# A minibinder against a gammaproteobacterial octanoyltransferase

The target was an octanoyltransferase from Gammaproteobacteria.

Target sequence: MTSRLIVRHLDQQPYQNTWDQMKSFNEQRDKNTPDELWILEHDAVYTQGLAGKPEHILRTCEIPIVQTDRGGQVTYHGPGQLMLYTLFDIKRLGIGPRRLVSQLEQSLIDYLSTLGINAQGDPQAPGVYVHDAKIASIGLRIRRGCSYHGLALNVSLDTSPFQAINPCGFKGLAITQIAAYTPTTTVNEVKTKVVPHILNHFGYSEHTLYQNRLRQHQDDQYNAL

Starting minibinder: DEDDFLDNFFESLDEVFDFIRKHKLDPEFDEEEGVYSFWYDNNYIFVYVGPDDDFDIEIFFNF

A model of the two together, with the target as the first chain:
């Protein structure tokens, strides 16, 4: 038995509750706890990272702003943006923090290539880009060798909320999405087809999929065998 | 780089402090929380110091 990944499709979730559950998972996990990938969308929210500066919030609006413990500056989440939360023990995976970021970026780059979308990373600004427009954001926290938070992949969303901020602290940063290139691609398609690329890059040989279900005690017993 | 905590995990606090000195980093120390904090390579780093030279490193990647 090598490494396993538990994949959870959680549909649309409030940001705060999901963040609380990620913190709880990170605090309670041990060396025997399988890694998890949570795949979901959020109700509209701005999130401010620990590097966040108030000057990058350009206008007040009705969308709530949540101060978070992830890396980075301010960004937006909402319906049509696919969240990929990576709850990985990277010490157990045998990779360092830089490798975690690059493998996540490359997983998305490889998936996007199957859609005919040629994307790349940027050595000066983590994330996934098509030309000069950001199609995916990355923000992580690593504590005790275990990550949480993750990726935000723009699939088919209303991008107008980005006009109220300088995303990632960059004035004038262009935002793009999958639907700009393949208008018929849906969030439901992406949430399924992106997973094999993550499994491959991180060397997960097996995975278990749960629908609308968070971790329960028996999940640990299932994977211990 | 094996001497870089963004590429590997340090085994001791001595390695962390040697790294801080080698790179001429200027950490802040929060006495109440027992934590050093600093910017390195465009990331914000926390080093939590526990009993018996135990420690933990948190890394916040900058976008």
């Amino acid at each position: 038995m090598t490494s396993r990944l538990i994949v959870r499709h959680l549909d649309q979730q409030p940001y705060q509750n999901t963040w609380d559950q990620m913190k709880s998972f990170n605090e309670q996990r041990d060396k025997n706890t399988p890694d998890e990938l949570w795949i979901l969308e959020h109700d509209a929210v701005y999130t401010q990272g620990l590097a966040g500066k108030p000057e990058h919030i350009l206008r007040t609006c009705e969308i709530p702003i949540v101060q978070t413990d992830r890396g980075g500056q301010v960004t937006y989440h909402g319906p049509g943006q696919l969240m990929l939360y990576t709850l990985f023990d990277i010490k157990r995976l045998g990779i360092g923090p830089r490798r975690l970021v690059s493998q996540l970026e490359q997983s998305l780059i490889d998936y996007l290539s199957t859609l005919g979308i040629n994307a790349q990373g940027d050595p000066q600004a983590p994330g996934v880009y098509v030309h000069d427009a950001k199609i995916a954001s990355i923000g992580l926290r690593i504590r005790r060798g275990c990550s949480y938070h993750g990726l935000a992949l723009n699939v088919s969303l209303d991008t107008s909320p980005f006009q109220a901020i300088n995303p990632c602290g960059f004035k004038g940063l262009a935002i793009t999405q999958i639907a700009a290139y393949t208008p018929t691609t849906t969030v439901n398609e992406v949430k399924t087809k992106v997973v094999p690329h993550i499994l491959n890059h991180f060397g997960y040989s097996e995975h278990t999929l749960y629908q609308n279900r968070l971790r329960q005690h028996q999940d640990d017993q299932y994977n211990a065998l | 780089d094996e001497d870089d905590f963004l590429d590997n995990f340090f085994e001791s606090l001595d390695e962390v402090f040697d790294f801080i000195r080698k790179h001429k980093l200027d950490p802040e120390f929060d006495e109440e929380e027992g934590v050093y904090s600093f910017w390195y390579d465009n990331n914000y780093i926390f080093v939590y110091v526990g009993p018996d030279d135990d420690f933990d490193i948190e890394i916040f990647f900058n976008f």

All structures and effects described here were computed by prediction, not measured.

## The binder's last strand and nearby loops

The first mutant, F9→W + E58→K + F63→M, weakened the modelled interaction. It had no reliable pose, so only the original contacts offered clues. Binder F9 had rested against target I90, K91 and G145, and F63 against a glycine-rich patch near target C168. Binder E58 had formed salt bridges with target R141 and R143, which a lysine would probably repel.

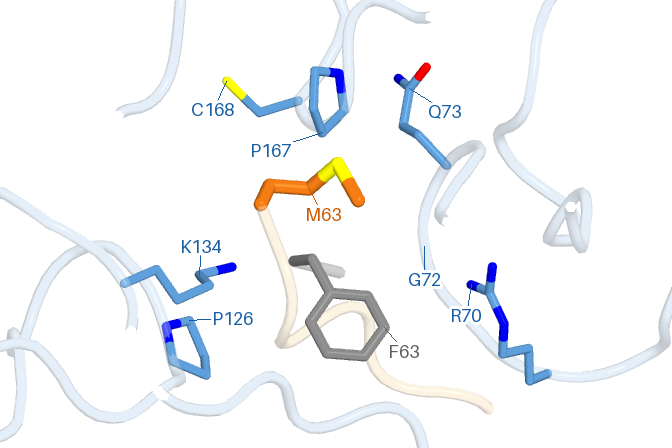
F63→M near target G72, P126 and C168, with the old side chain gray, the new one orange and target residues blue. Only one of the repeated predictions is pictured each time, with dashes for its possible hydrogen bonds; the text follows the consensus of the predictions, so the two can differ.

D56→Q + E58→L + F61→W was computed to be unfavorable. Again the binder could not be placed confidently. Leucine could not pair with the arginines, and tryptophan may have been too large for the hydrophobic patch that F61 occupied, formed by target P97, V101, L140 and I142.

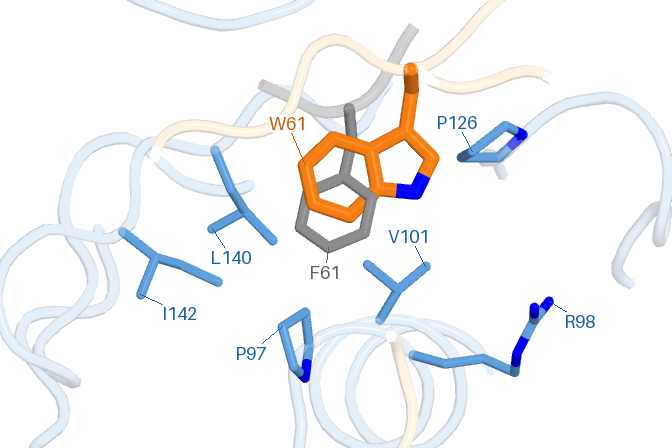
F61→W among target P97, V101, L140 and I142.

With D41→Q + E58→F + I59→F, the modelled interaction got weaker and the pose was uncertain. Besides the charge at 58, this mutant removed the acid that paired with target R98 and enlarged the side chain touching target P97. Any of these could have mattered.

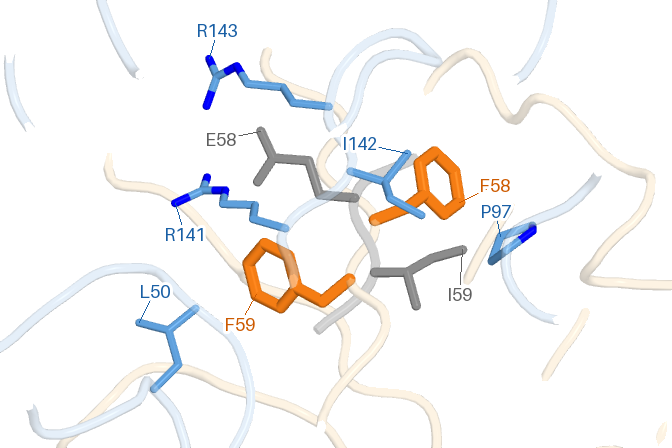
I59→F and E58→F beside target P97, R141, I142 and R143.

D56→Y + F61→I + N62→G strengthened the modelled interaction and became the current lead. D56 had hydrogen-bonded to the backbone of target R144, whereas Y56 lay against R143 and R144 and hydrogen-bonded to R143. Binder I61 kept hydrophobic contact with target V101, L140 and I142, and its backbone bonded to L140 instead of G72. Position 62 only grazed the target before and after. Binder I57 also gained a backbone bond to target R144, and binder E11 a salt bridge to target K91. The strand may have paired better with the target, though no mutation could be credited alone.

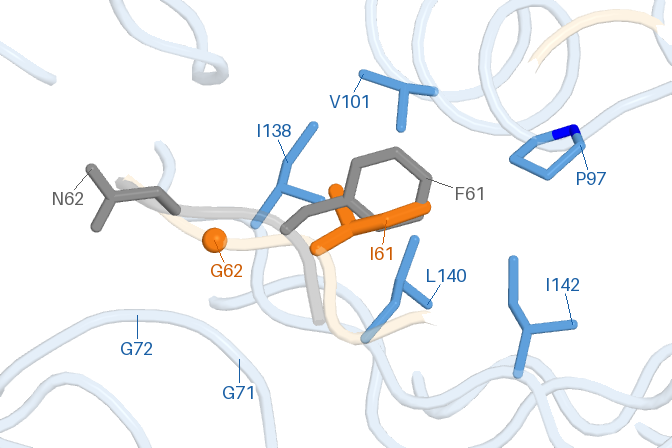
F61→I and N62→G near target G71, G72, V101, L140 and I142.

## The binder's C-terminal tip

On its own, G62→L was computed to be unfavorable. Leucine pressed against target A51, G71 and G72, where glycine had hardly made contact, and binder E11 lost its salt bridge. The larger side chain perhaps crowded this spot or restricted the backbone.

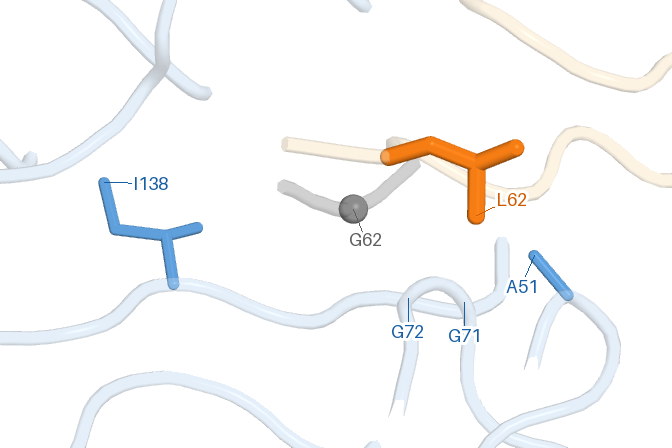
G62→L beside target A51, G71 and G72.

F63→N made the modelled interaction stronger and was carried forward. In the current lead, F63 had only brushed the target. Asparagine settled against target A125, P126 and C168, hydrogen-bonded to K134 and made a backbone bond with Q73. A small polar residue apparently suited this site better than a loosely held ring.

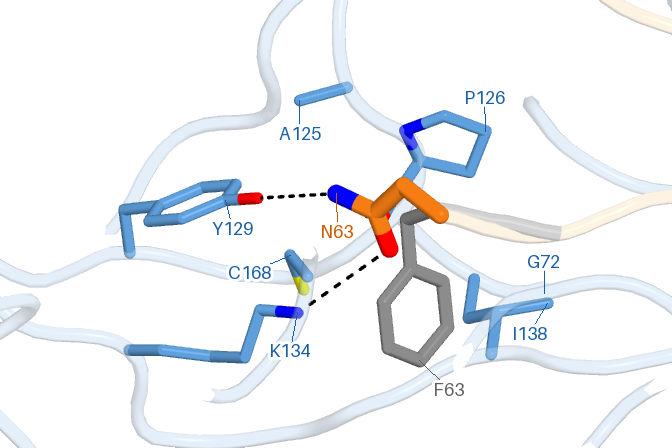
F63→N among target A125, P126, K134 and C168.

## Facing the target's arginines

The modelled interaction got much weaker with D7→R + I57→V + E58→L. No dependable pose emerged. Binder D7 had paired with target R98, so arginine probably brought like charges together, while L58 gave up the pairing with target R141 and R143. I57 had bonded through its backbone, which valine could in principle also do.

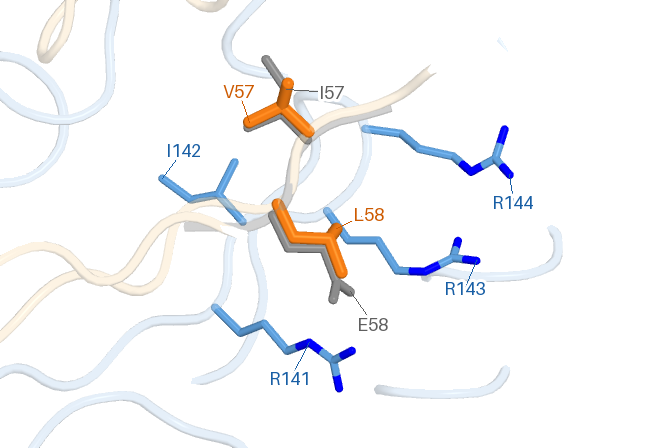
E58→L and I57→V near target R141 to R144, with the mutant laid onto the earlier design's pose.

L6→I + E58→Q + I59→T was also computed to be strongly unfavorable, and its placement was unresolved. Binder L6 and I59 had both touched target P97 while making backbone bonds to R98 and I142, respectively. Reshaping that packing while neutralizing position 58 may have been too disruptive.

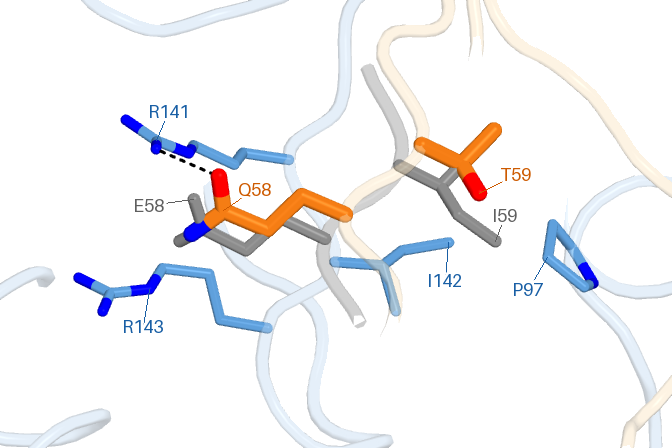
E58→Q and I59→T near target P97, R141, I142 and R143.

F9→N + D41→N + E58→Q greatly weakened the modelled interaction. Binder Q58 still hydrogen-bonded to target R141 but formed no salt bridges, and N41 scarcely reached target R98. Binder N9 kept target K91 and bonded to the I95 backbone, losing I90 and G145. The amides seemed poor substitutes for the acids, although the lost ring could have contributed.

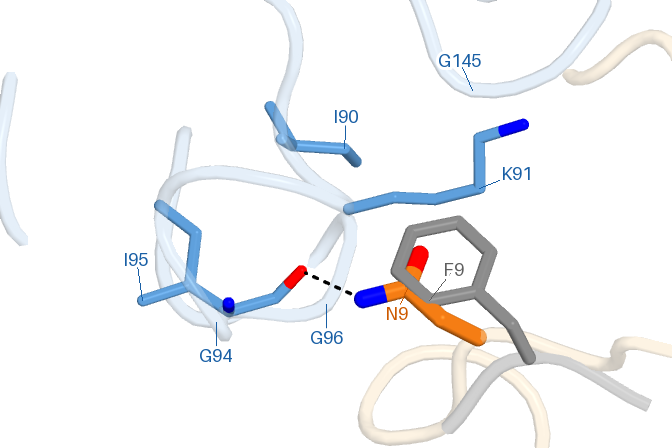
F9→N near target I90, K91, I95 and G145.

D41→E + Y48→H was computed to be favorable, giving the next lead. Binder E41 preserved the salt bridge to target R98, position 48 had no consistent target contact in either form, and binder L6 lost touch with target P97. Glutamate's longer reach may have helped, but the contacts did not explain the gain.

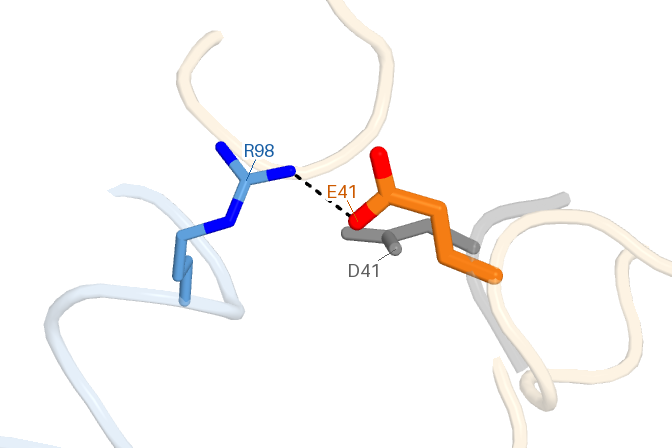
D41→E beside target R98.

## Around target L50 and R141

After D7→W + Y44→Q + F60→I, the modelled interaction was far weaker. Binder W7 traded the R98 salt bridge for contact with target P97. Binder I60 still met target L50 and R141 but lost D69, which the ring had reached, while position 44 stayed uninvolved. The N-terminal loop also appeared to shift: binder L6 let go of target R98, and binder D4 gained hydrogen bonds to the target backbone at G96 and R98.

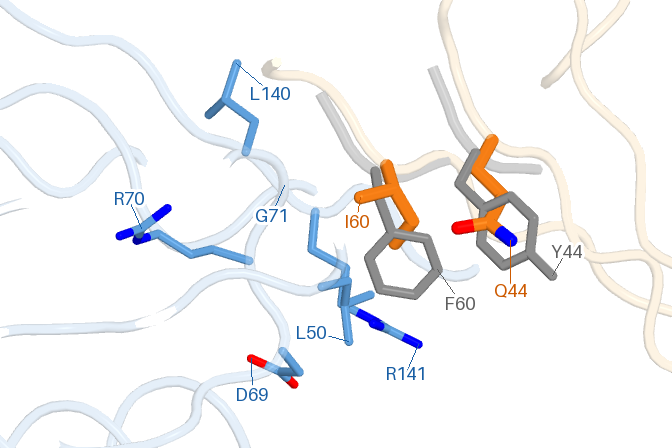
F60→I and Y44→Q near target L50, D69 and R141.

S12→T + Y44→L + E58→D gave a stronger modelled interaction, and this mutant became the current lead. Binder L44 reached target L50, where tyrosine had made no lasting contact. Binder D58 kept the salt bridge to target R141 and still lay against R143, though without the ionic pairing. Position 12 remained uninvolved, and binder I59 lost target P97. The new leucine contact plausibly helped, with the shorter acid at least tolerated.

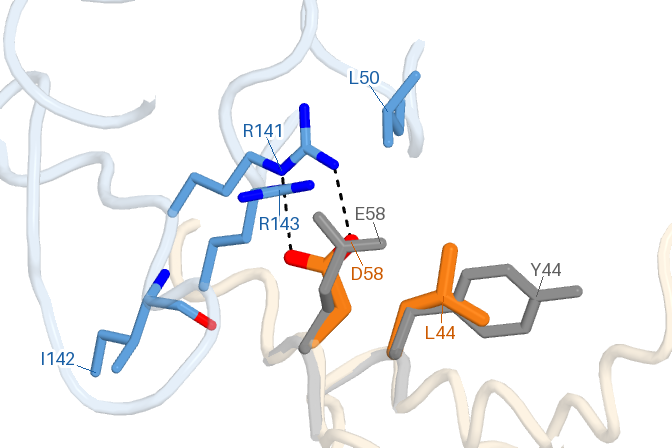
E58→D and Y44→L near target L50, R141 and R143.

## The target's K91 and V101 patches

F9→E + I57→L left the modelled interaction essentially unchanged, so the current lead stayed. Binder E9 lost the ring's contacts with target I90, K91 and G145, and binder E11 lost its salt bridge. Binder L57 retained the backbone bond to target R144, and L6 regained target P97. Either the F9 patch contributed little or the other changes compensated.

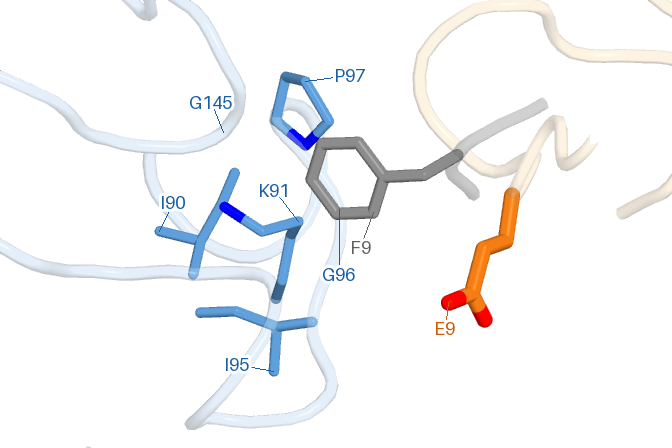
F9→E near target I90, K91 and G145.

D7→E + I61→Y was computed to be highly unfavorable. Despite keeping its charge, binder E7 no longer paired with target R98. Binder I61 had by now been packing on target V101; tyrosine added P126, I138 and L140 and kept the L140 backbone bond. However, binder L44, Y56 and N63 lost their packing on target L50, R143 and A125, respectively, suggesting that the ring might have displaced the binder.

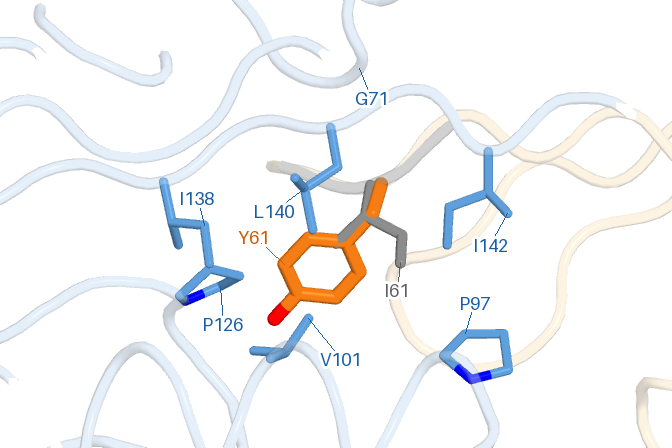
I61→Y among target V101, P126, I138 and L140.

The modelled interaction weakened with F60→M + I61→M. Binder M60 exchanged target D69 for R70 and G71, while M61 added target P97 and I142. Binder N63 gained a backbone bond to target I138 but lost those to Q73 and the hydrogen bond to K134. The flexible methionines may have unseated the tip.

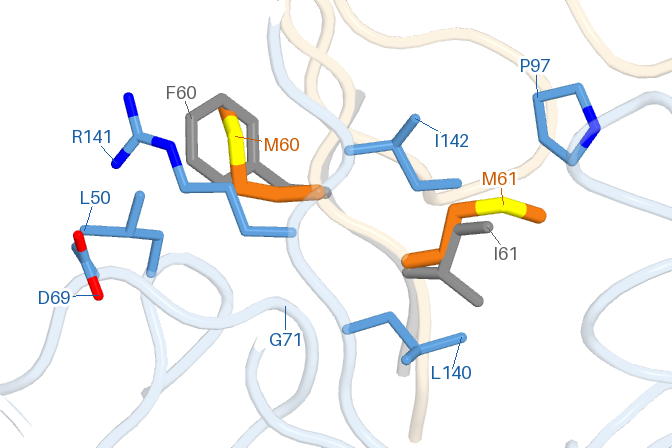
F60→M and I61→M near target L50, G71, P97, R141 and I142.

## What the predictions favor

The best design carried S12→T + D41→E + Y44→L + Y48→H + D56→Y + E58→D + F61→I + N62→G + F63→N. Its modelled interaction was much stronger than the starting design's, with a confidently predicted interface.

Final minibinder: DEDDFLDNFFETLDEVFDFIRKHKLDPEFDEEEGVYSFWYENNLIFVHVGPDDDFYIDIFIGN

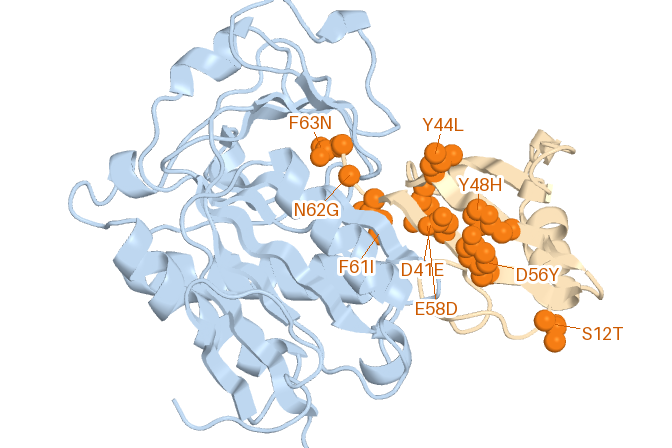
The whole final complex, with the target pale blue, the binder pale orange and side chains that differ from the start shown as orange spheres.

The predictions favored a binder strand whose backbone at 57, 59 and 61 paired with target R144, I142 and L140, flanked by acids: binder D7 and E41, together with D4, facing target R98, and D or E at 58 facing R141. Every mutant lacking an acid at 58 was computed to be unfavorable, although each carried other mutations too.

The preferred packing placed binder Y56 against target R143 and R144, L44 and F60 against target L50, and a compact I61 against target V101. The clearest evidence came from the single mutations at the tip, which favored glycine over leucine at 62 and asparagine over phenylalanine at 63. Binder F9 appeared replaceable. The predictions argued against removing or reversing charges opposite the arginines and, more tentatively, against larger side chains at 61, even when they touched more of the target.